The starting design is a helical minibinder of 91 residues, set against the β-strands of a LAGLIDADG family homing endonuclease from an Elusimicrobiota bacterium.

Target sequence: MAASSNVKTPQLENSNAATLSQEYVTGICEGLASFTYSRNGNGINLRFSLRLQENDRSLLFSLMRFFGVGNVYHSSPGAGASSDRGGCWYYCVSKVSDIERIIRHFELHPLMGSKARSFDVWRQMFDLKRTPRKADTAALFELAAKLSTLSRRRPATRSRAGQ

Starting binder: QRRLTAREFRRLVAAFAASIPRDLSRRETVRRFKGVARALRRRQGFGASAAAEDDFEELLASLDEDAVDEEEEDLEDAMLDDFLERFRRRA

Every structure and binding outcome here comes from computation, not experiment.

The binder's fifth helix lies across the strands, with Leu75 resting on the target's Arg47, Tyr90 and Cys92. Around it, the acidic Asp69, Glu71, Glu72 and Glu76 form salt bridges with a group of target arginines: Arg47, Arg51, Arg153 and Arg154. In the preceding loop, binder Asp64 sits against target Ser38 and Arg39. Each mutant is built from and compared with the reference, the best design so far.

The first mutant changes Lys34 to Leu and Leu75 to His, and predicted affinity falls sharply. In the reference, Lys34 hydrogen-bonds to target Asn40, which a leucine side chain cannot do, and histidine may be too polar to replace Leu75. The mutant has no reliable pose in which to check either idea.

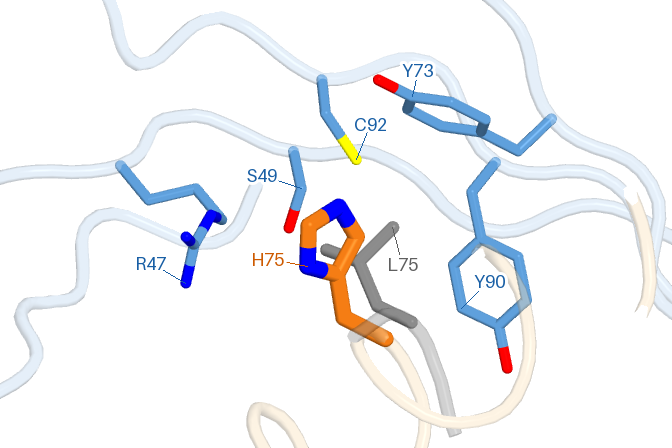
Leu75 to His, with the old side chain gray, the new one orange, and target residues including Arg47, Tyr90 and Cys92 blue. In every panel, a dashed line is a polar contact in that particular model; the description keeps to bonds found in a majority of the models.

Changing Phe33 to Met and Asp64 to Glu leaves predicted affinity about level, so the reference stays. Neither residue at 33 has a lasting contact, and Glu64 keeps aspartate's hold on target Ser38 and Arg39. The binder shifts and loses its salt bridges to target Arg153 and Arg154, suggesting that they contribute little here.

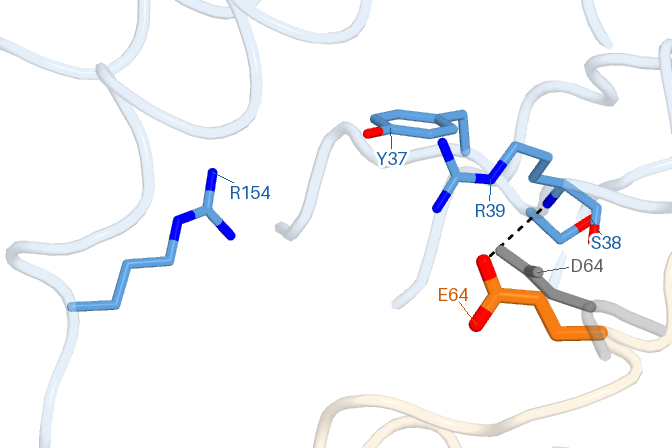
Asp64 to Glu beside target Tyr37, Ser38 and Arg39.

With Glu72 to Asp and Leu75 to Ile, the prediction is essentially a tie, and neither is kept. The acid at 72 switches partners from target Arg154 to Arg47. Isoleucine still meets target Arg47 and Tyr90, though not Cys92, so a hydrophobic side chain of leucine's size appears acceptable.

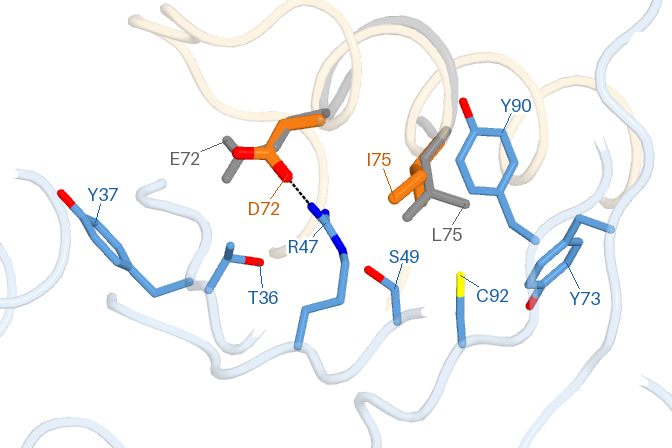
Leu75 to Ile and Glu72 to Asp near target Arg47, Tyr90 and Cys92.

A mutant combining Lys34 to Leu, Glu71 to Lys and Asp74 to Thr comes out behind in the prediction. Glu71 pairs with target Arg51 and Arg153 in the reference, while Asp74 hydrogen-bonds to target Ser75 and Tyr90. Lysine could be repelled by those arginines, but the mutant's placement is uncertain and the substitutions cannot be separated.

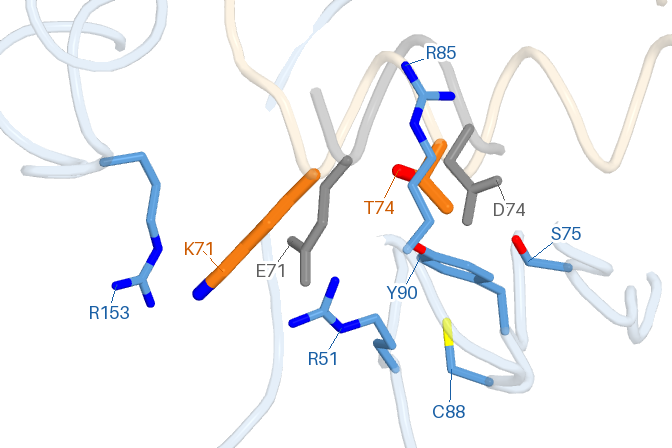
Glu71 to Lys and Asp74 to Thr among target Arg51, Ser75, Tyr90 and Arg153.

Next come Ala61 to Gly, Ser62 to Asn and Asp74 to Glu. Predicted affinity rises, and this mutant becomes the reference. Gly61 adds a backbone hydrogen bond to target Ser38, and the Asn62 side chain bonds to target Arg47 and Ser94. Glu74, one carbon longer than aspartate, reaches a salt bridge with target Arg51 while keeping the bond to Tyr90. Any of these could outweigh the salt bridges lost at target Arg153 and Arg154.

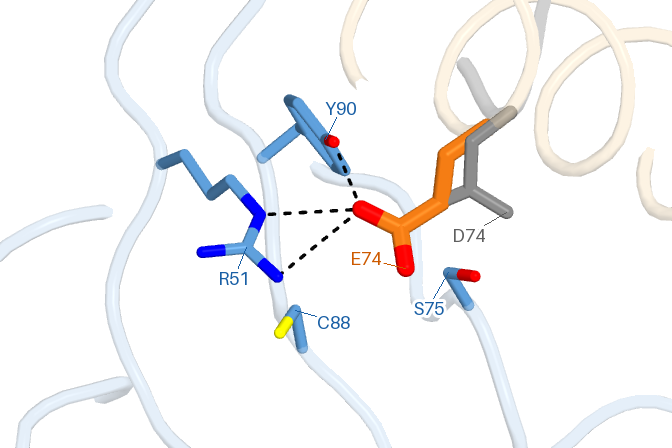
Asp74 to Glu with target Arg51, Ser75, Cys88 and Tyr90.

For Glu58 to Arg, Glu72 to Leu and Leu75 to Val, the predicted effect is strongly negative, and no dependable pose emerges. Glu58 lies against target Lys95, where arginine would bring like charges together. Glu72 only grazes the target, but valine may be too short to fill the place of Leu75.

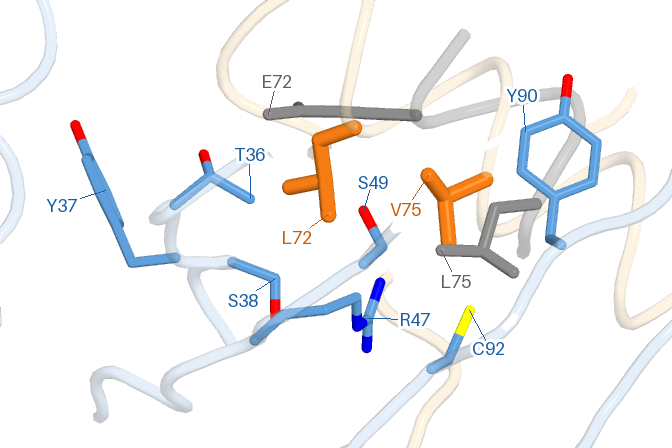
Leu75 to Val and Glu72 to Leu near target Thr36, Arg47, Tyr90 and Cys92.

Changing Asp69 to Phe and Glu72 to Asp puts the design ahead in the prediction, and both are kept. Asp69 has no stable partner by this stage, whereas the phenylalanine ring, in a shifted pose, nestles against target Thr36, Tyr37, Ser148 and Arg153. Asp72 gains a salt bridge to that same arginine. Burying the ring is a plausible benefit, although the two substitutions share the credit.

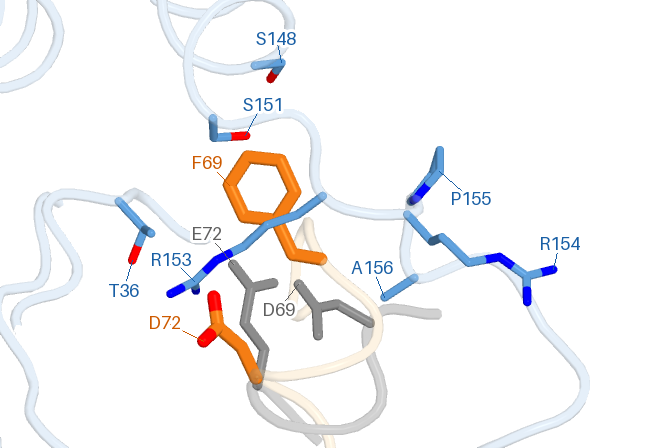
Asp69 to Phe and Glu72 to Asp beside target Thr36, Ser148 and Arg153.

Phe9 to Tyr with Asp82 to Ala has a positive predicted effect and gives a new reference. Position 9 makes no consistent contact before or after, and Ala82 leans on target Tyr73 as aspartate did, so the local contacts do not explain the gain. Elsewhere, binder Phe69 picks up target Leu147 and Ser151, while binder Lys34 loses its hydrogen bond.

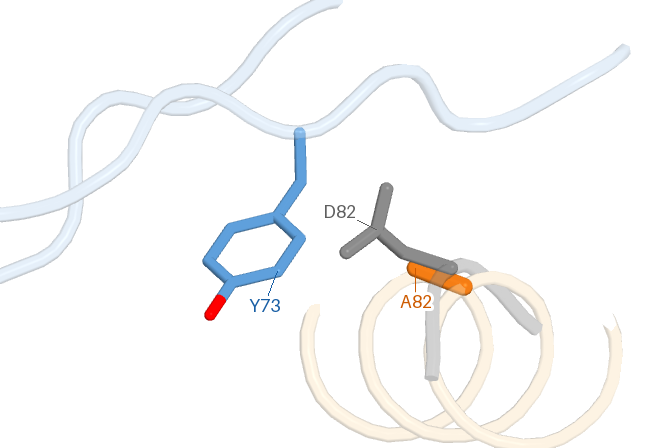
Asp82 to Ala next to target Tyr73.

After Glu65 to Asp and Phe69 to Ile, predicted affinity falls. Asp65 retains the backbone bond to target Arg39 and adds contacts with Asn40 and Gly41. But the binder moves, and Ile69 touches only target Arg153, where phenylalanine spans a broad patch from Thr36 to Ser151. Losing that coverage may be the cost.

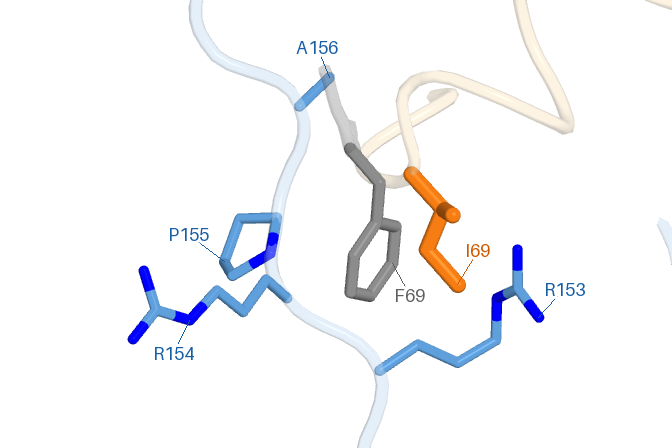
Phe69 to Ile near target Arg153 through Ala156, with the old binder laid onto the new pose.

The mutant with Asn62 to Glu, Glu70 to Tyr and Glu71 to Asp comes out far behind in the prediction. Hydrogen bonds from Asn62 to target Ser94 and from Glu71 to target Ser34 are at stake, while Glu70 has no regular partner. Altered charge and reach might disrupt those bonds, but the new pose is too uncertain to tell.

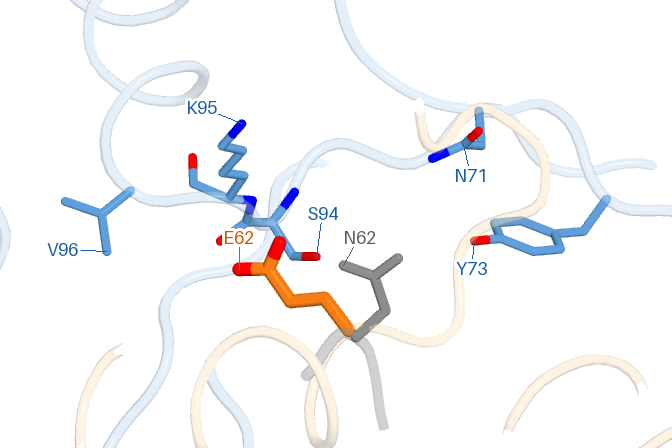
Asn62 to Glu near target Ser94 and Lys95, with the mutant laid onto the earlier design's pose.

With Asp64 to Leu and Met79 to Leu, predicted affinity falls steeply, and the binder finds no convincing position. Asp64 hydrogen-bonds to target Ser38 and Asn45 in the reference, and leucine has no polar group to do that job. Met79 lies against target Tyr73 and Cys92, where a branched side chain may also fit less well.

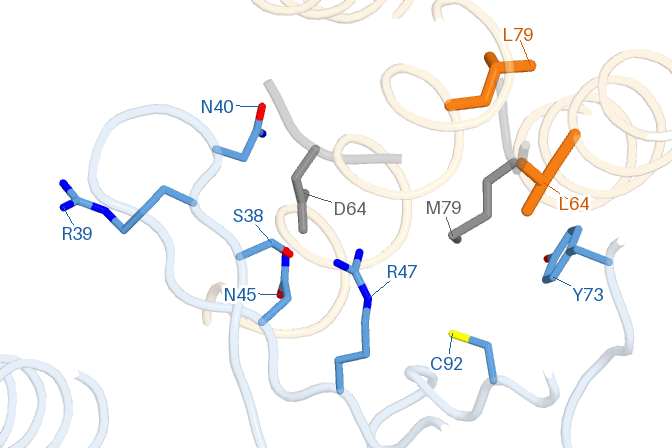
Asp64 to Leu and Met79 to Leu near target Ser38, Asn45, Tyr73 and Cys92, overlaid on the earlier design's pose.

Pairing Asp64 to Glu with Leu75 to Ala has a large negative predicted effect. As the pose shifts, Glu64 retains only target Arg39, and Ala75 keeps target Tyr90 but loses Tyr73 and Cys92. Since Glu64 is tolerated in an earlier mutant, the small alanine is the likelier cause, though the surrounding design has changed since then.

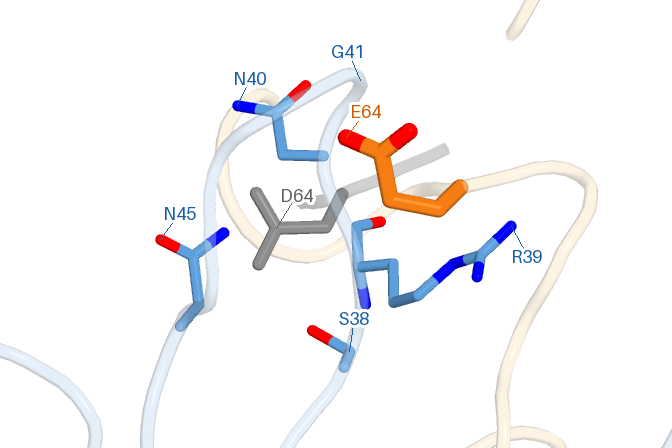
Asp64 to Glu with target Ser38, Arg39, Asn40 and Asn45.

Glu74 to Phe, Leu75 to Lys and Ala82 to Gly together leave the design far behind in the prediction, without a trustworthy pose. Phenylalanine cannot replace the salt bridge to target Arg51, and lysine brings a charge to the patch formed by target Tyr73, Tyr90 and Cys92. Glycine removes the methyl group touching that Tyr73 and may loosen the helix.

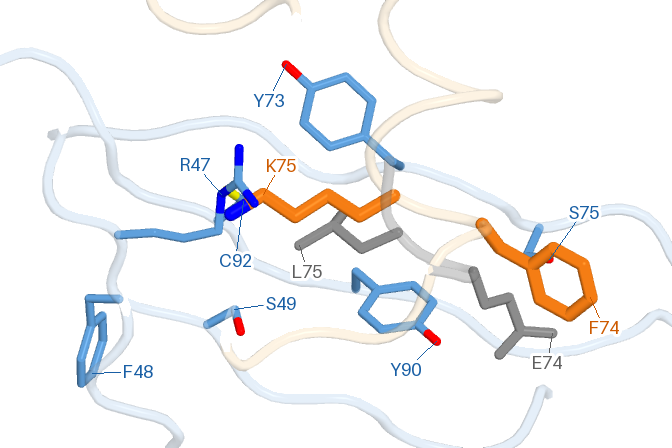
Leu75 to Lys and Glu74 to Phe near target Tyr73, Tyr90 and Cys92, overlaid on the earlier design's pose.

When Asn62 to Tyr accompanies Glu65 to Asp, predicted affinity falls a long way. Tyr62 keeps a hydrogen bond to target Ser94 and adds packing against Ser38, Asn45 and Arg47. However, the binder shifts, Asp65 lacks the backbone bond to target Arg39, and binder Asp64 slips off that arginine. The bulky ring may displace the loop, although Asp65 could also contribute.

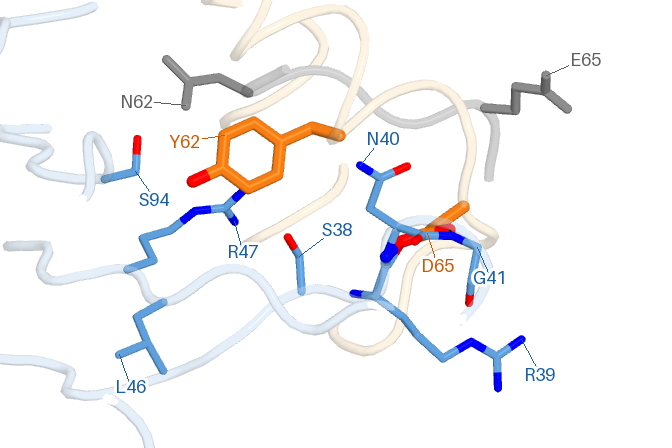
Asn62 to Tyr and Glu65 to Asp near target Arg39, Arg47 and Ser94, with the old binder laid onto the new pose.

For Lys34 to Glu, Asp66 to Ile and Glu70 to Arg, the predicted effect is heavily negative. In the reference, Lys34 touches target Asn40, Asp66 makes a backbone bond to target Arg39, and Glu70 has no settled contact. Losing two acids near an arginine-rich surface may hurt, but the mutant cannot be placed well enough to confirm it.

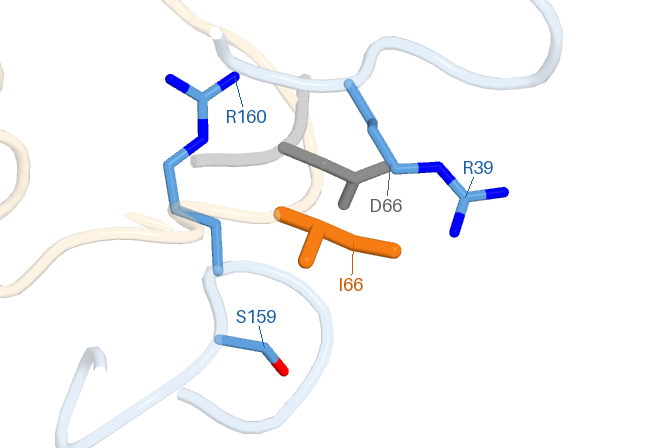
Asp66 to Ile beside target Arg39, Ser159 and Arg160.

With Leu60 to Val and Val68 to Glu, predicted affinity rises, and both join the reference. Position 60 goes from no lasting contact to brushing target Asn40. Glu68 trades valine's packing on target Tyr37, Ser38 and Arg39 for a hydrogen bond to Ser148 and a backbone bond to Ala156. The binder resettles, its Asp55 pairing with target Lys95 and its Phe69 giving up some packing, so the benefit may be spread across the interface.

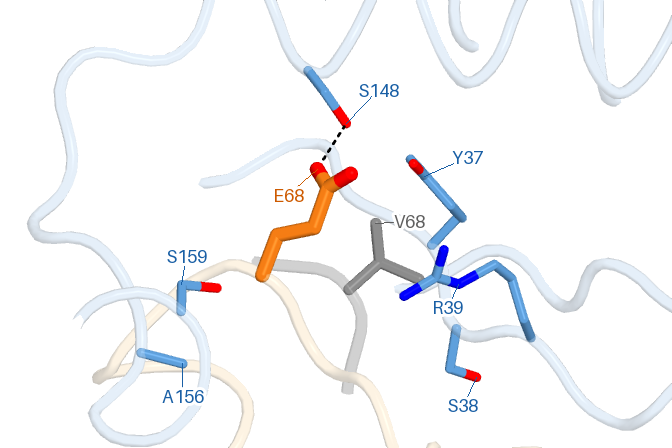
Val68 to Glu with target Tyr37, Arg39, Ser148 and Ala156.

That mutant is the best design overall, far ahead of the start in the prediction and with a confidently modelled interface. It carries Tyr9, Val60, Gly61, Asn62, Glu68, Phe69, Asp72, Glu74 and Ala82.

Final binder: QRRLTAREYRRLVAAFAASIPRDLSRRETVRRFKGVARALRRRQGFGASAAAEDDFEELVGNLDEDAEFEEDEELEDAMLDAFLERFRRRA

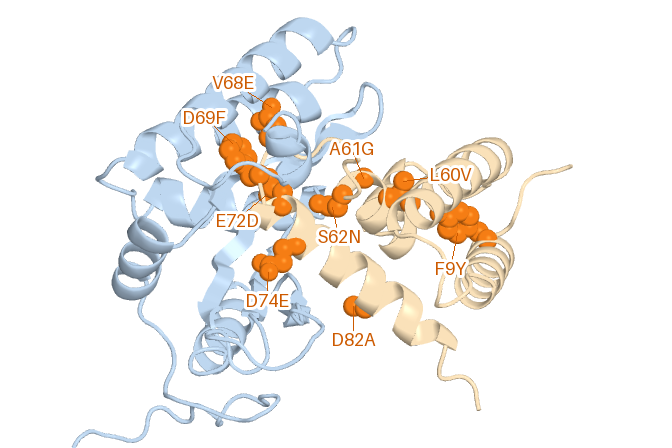
The final complex, with the target pale blue, the binder pale orange, and side chains that differ from the start as orange spheres.

Against this target, the predictions favor an acidic helix with a hydrophobic center. Binder Leu75 rests on target Arg47, Tyr90 and Cys92, with binder Met79 and Ala82 covering target Tyr73. Around them, the binder's Glu70, Asp72, Glu74 and Glu76 pair with the target's arginines. In the stretch before the helix, the favored combination is glycine at 61, asparagine at 62, an acid at 64 beside target Arg39, and glutamate at 68 with an aromatic ring at 69, both near target Ser148. Acids at binder positions 55 and 58 face target Lys95.

The predictions argue against small or polar side chains at 75, leucine at 64, isoleucine at 69, bulk or negative charge at 62, and turning the acids at 58, 70 or 71 into positive residues. Every mutant that replaces Lys34 or shortens Glu65 also falls behind. Because the substitutions always come in groups, each of these preferences is an inference, best supported where several mutants agree, as they do on a leucine-sized hydrophobic side chain at 75.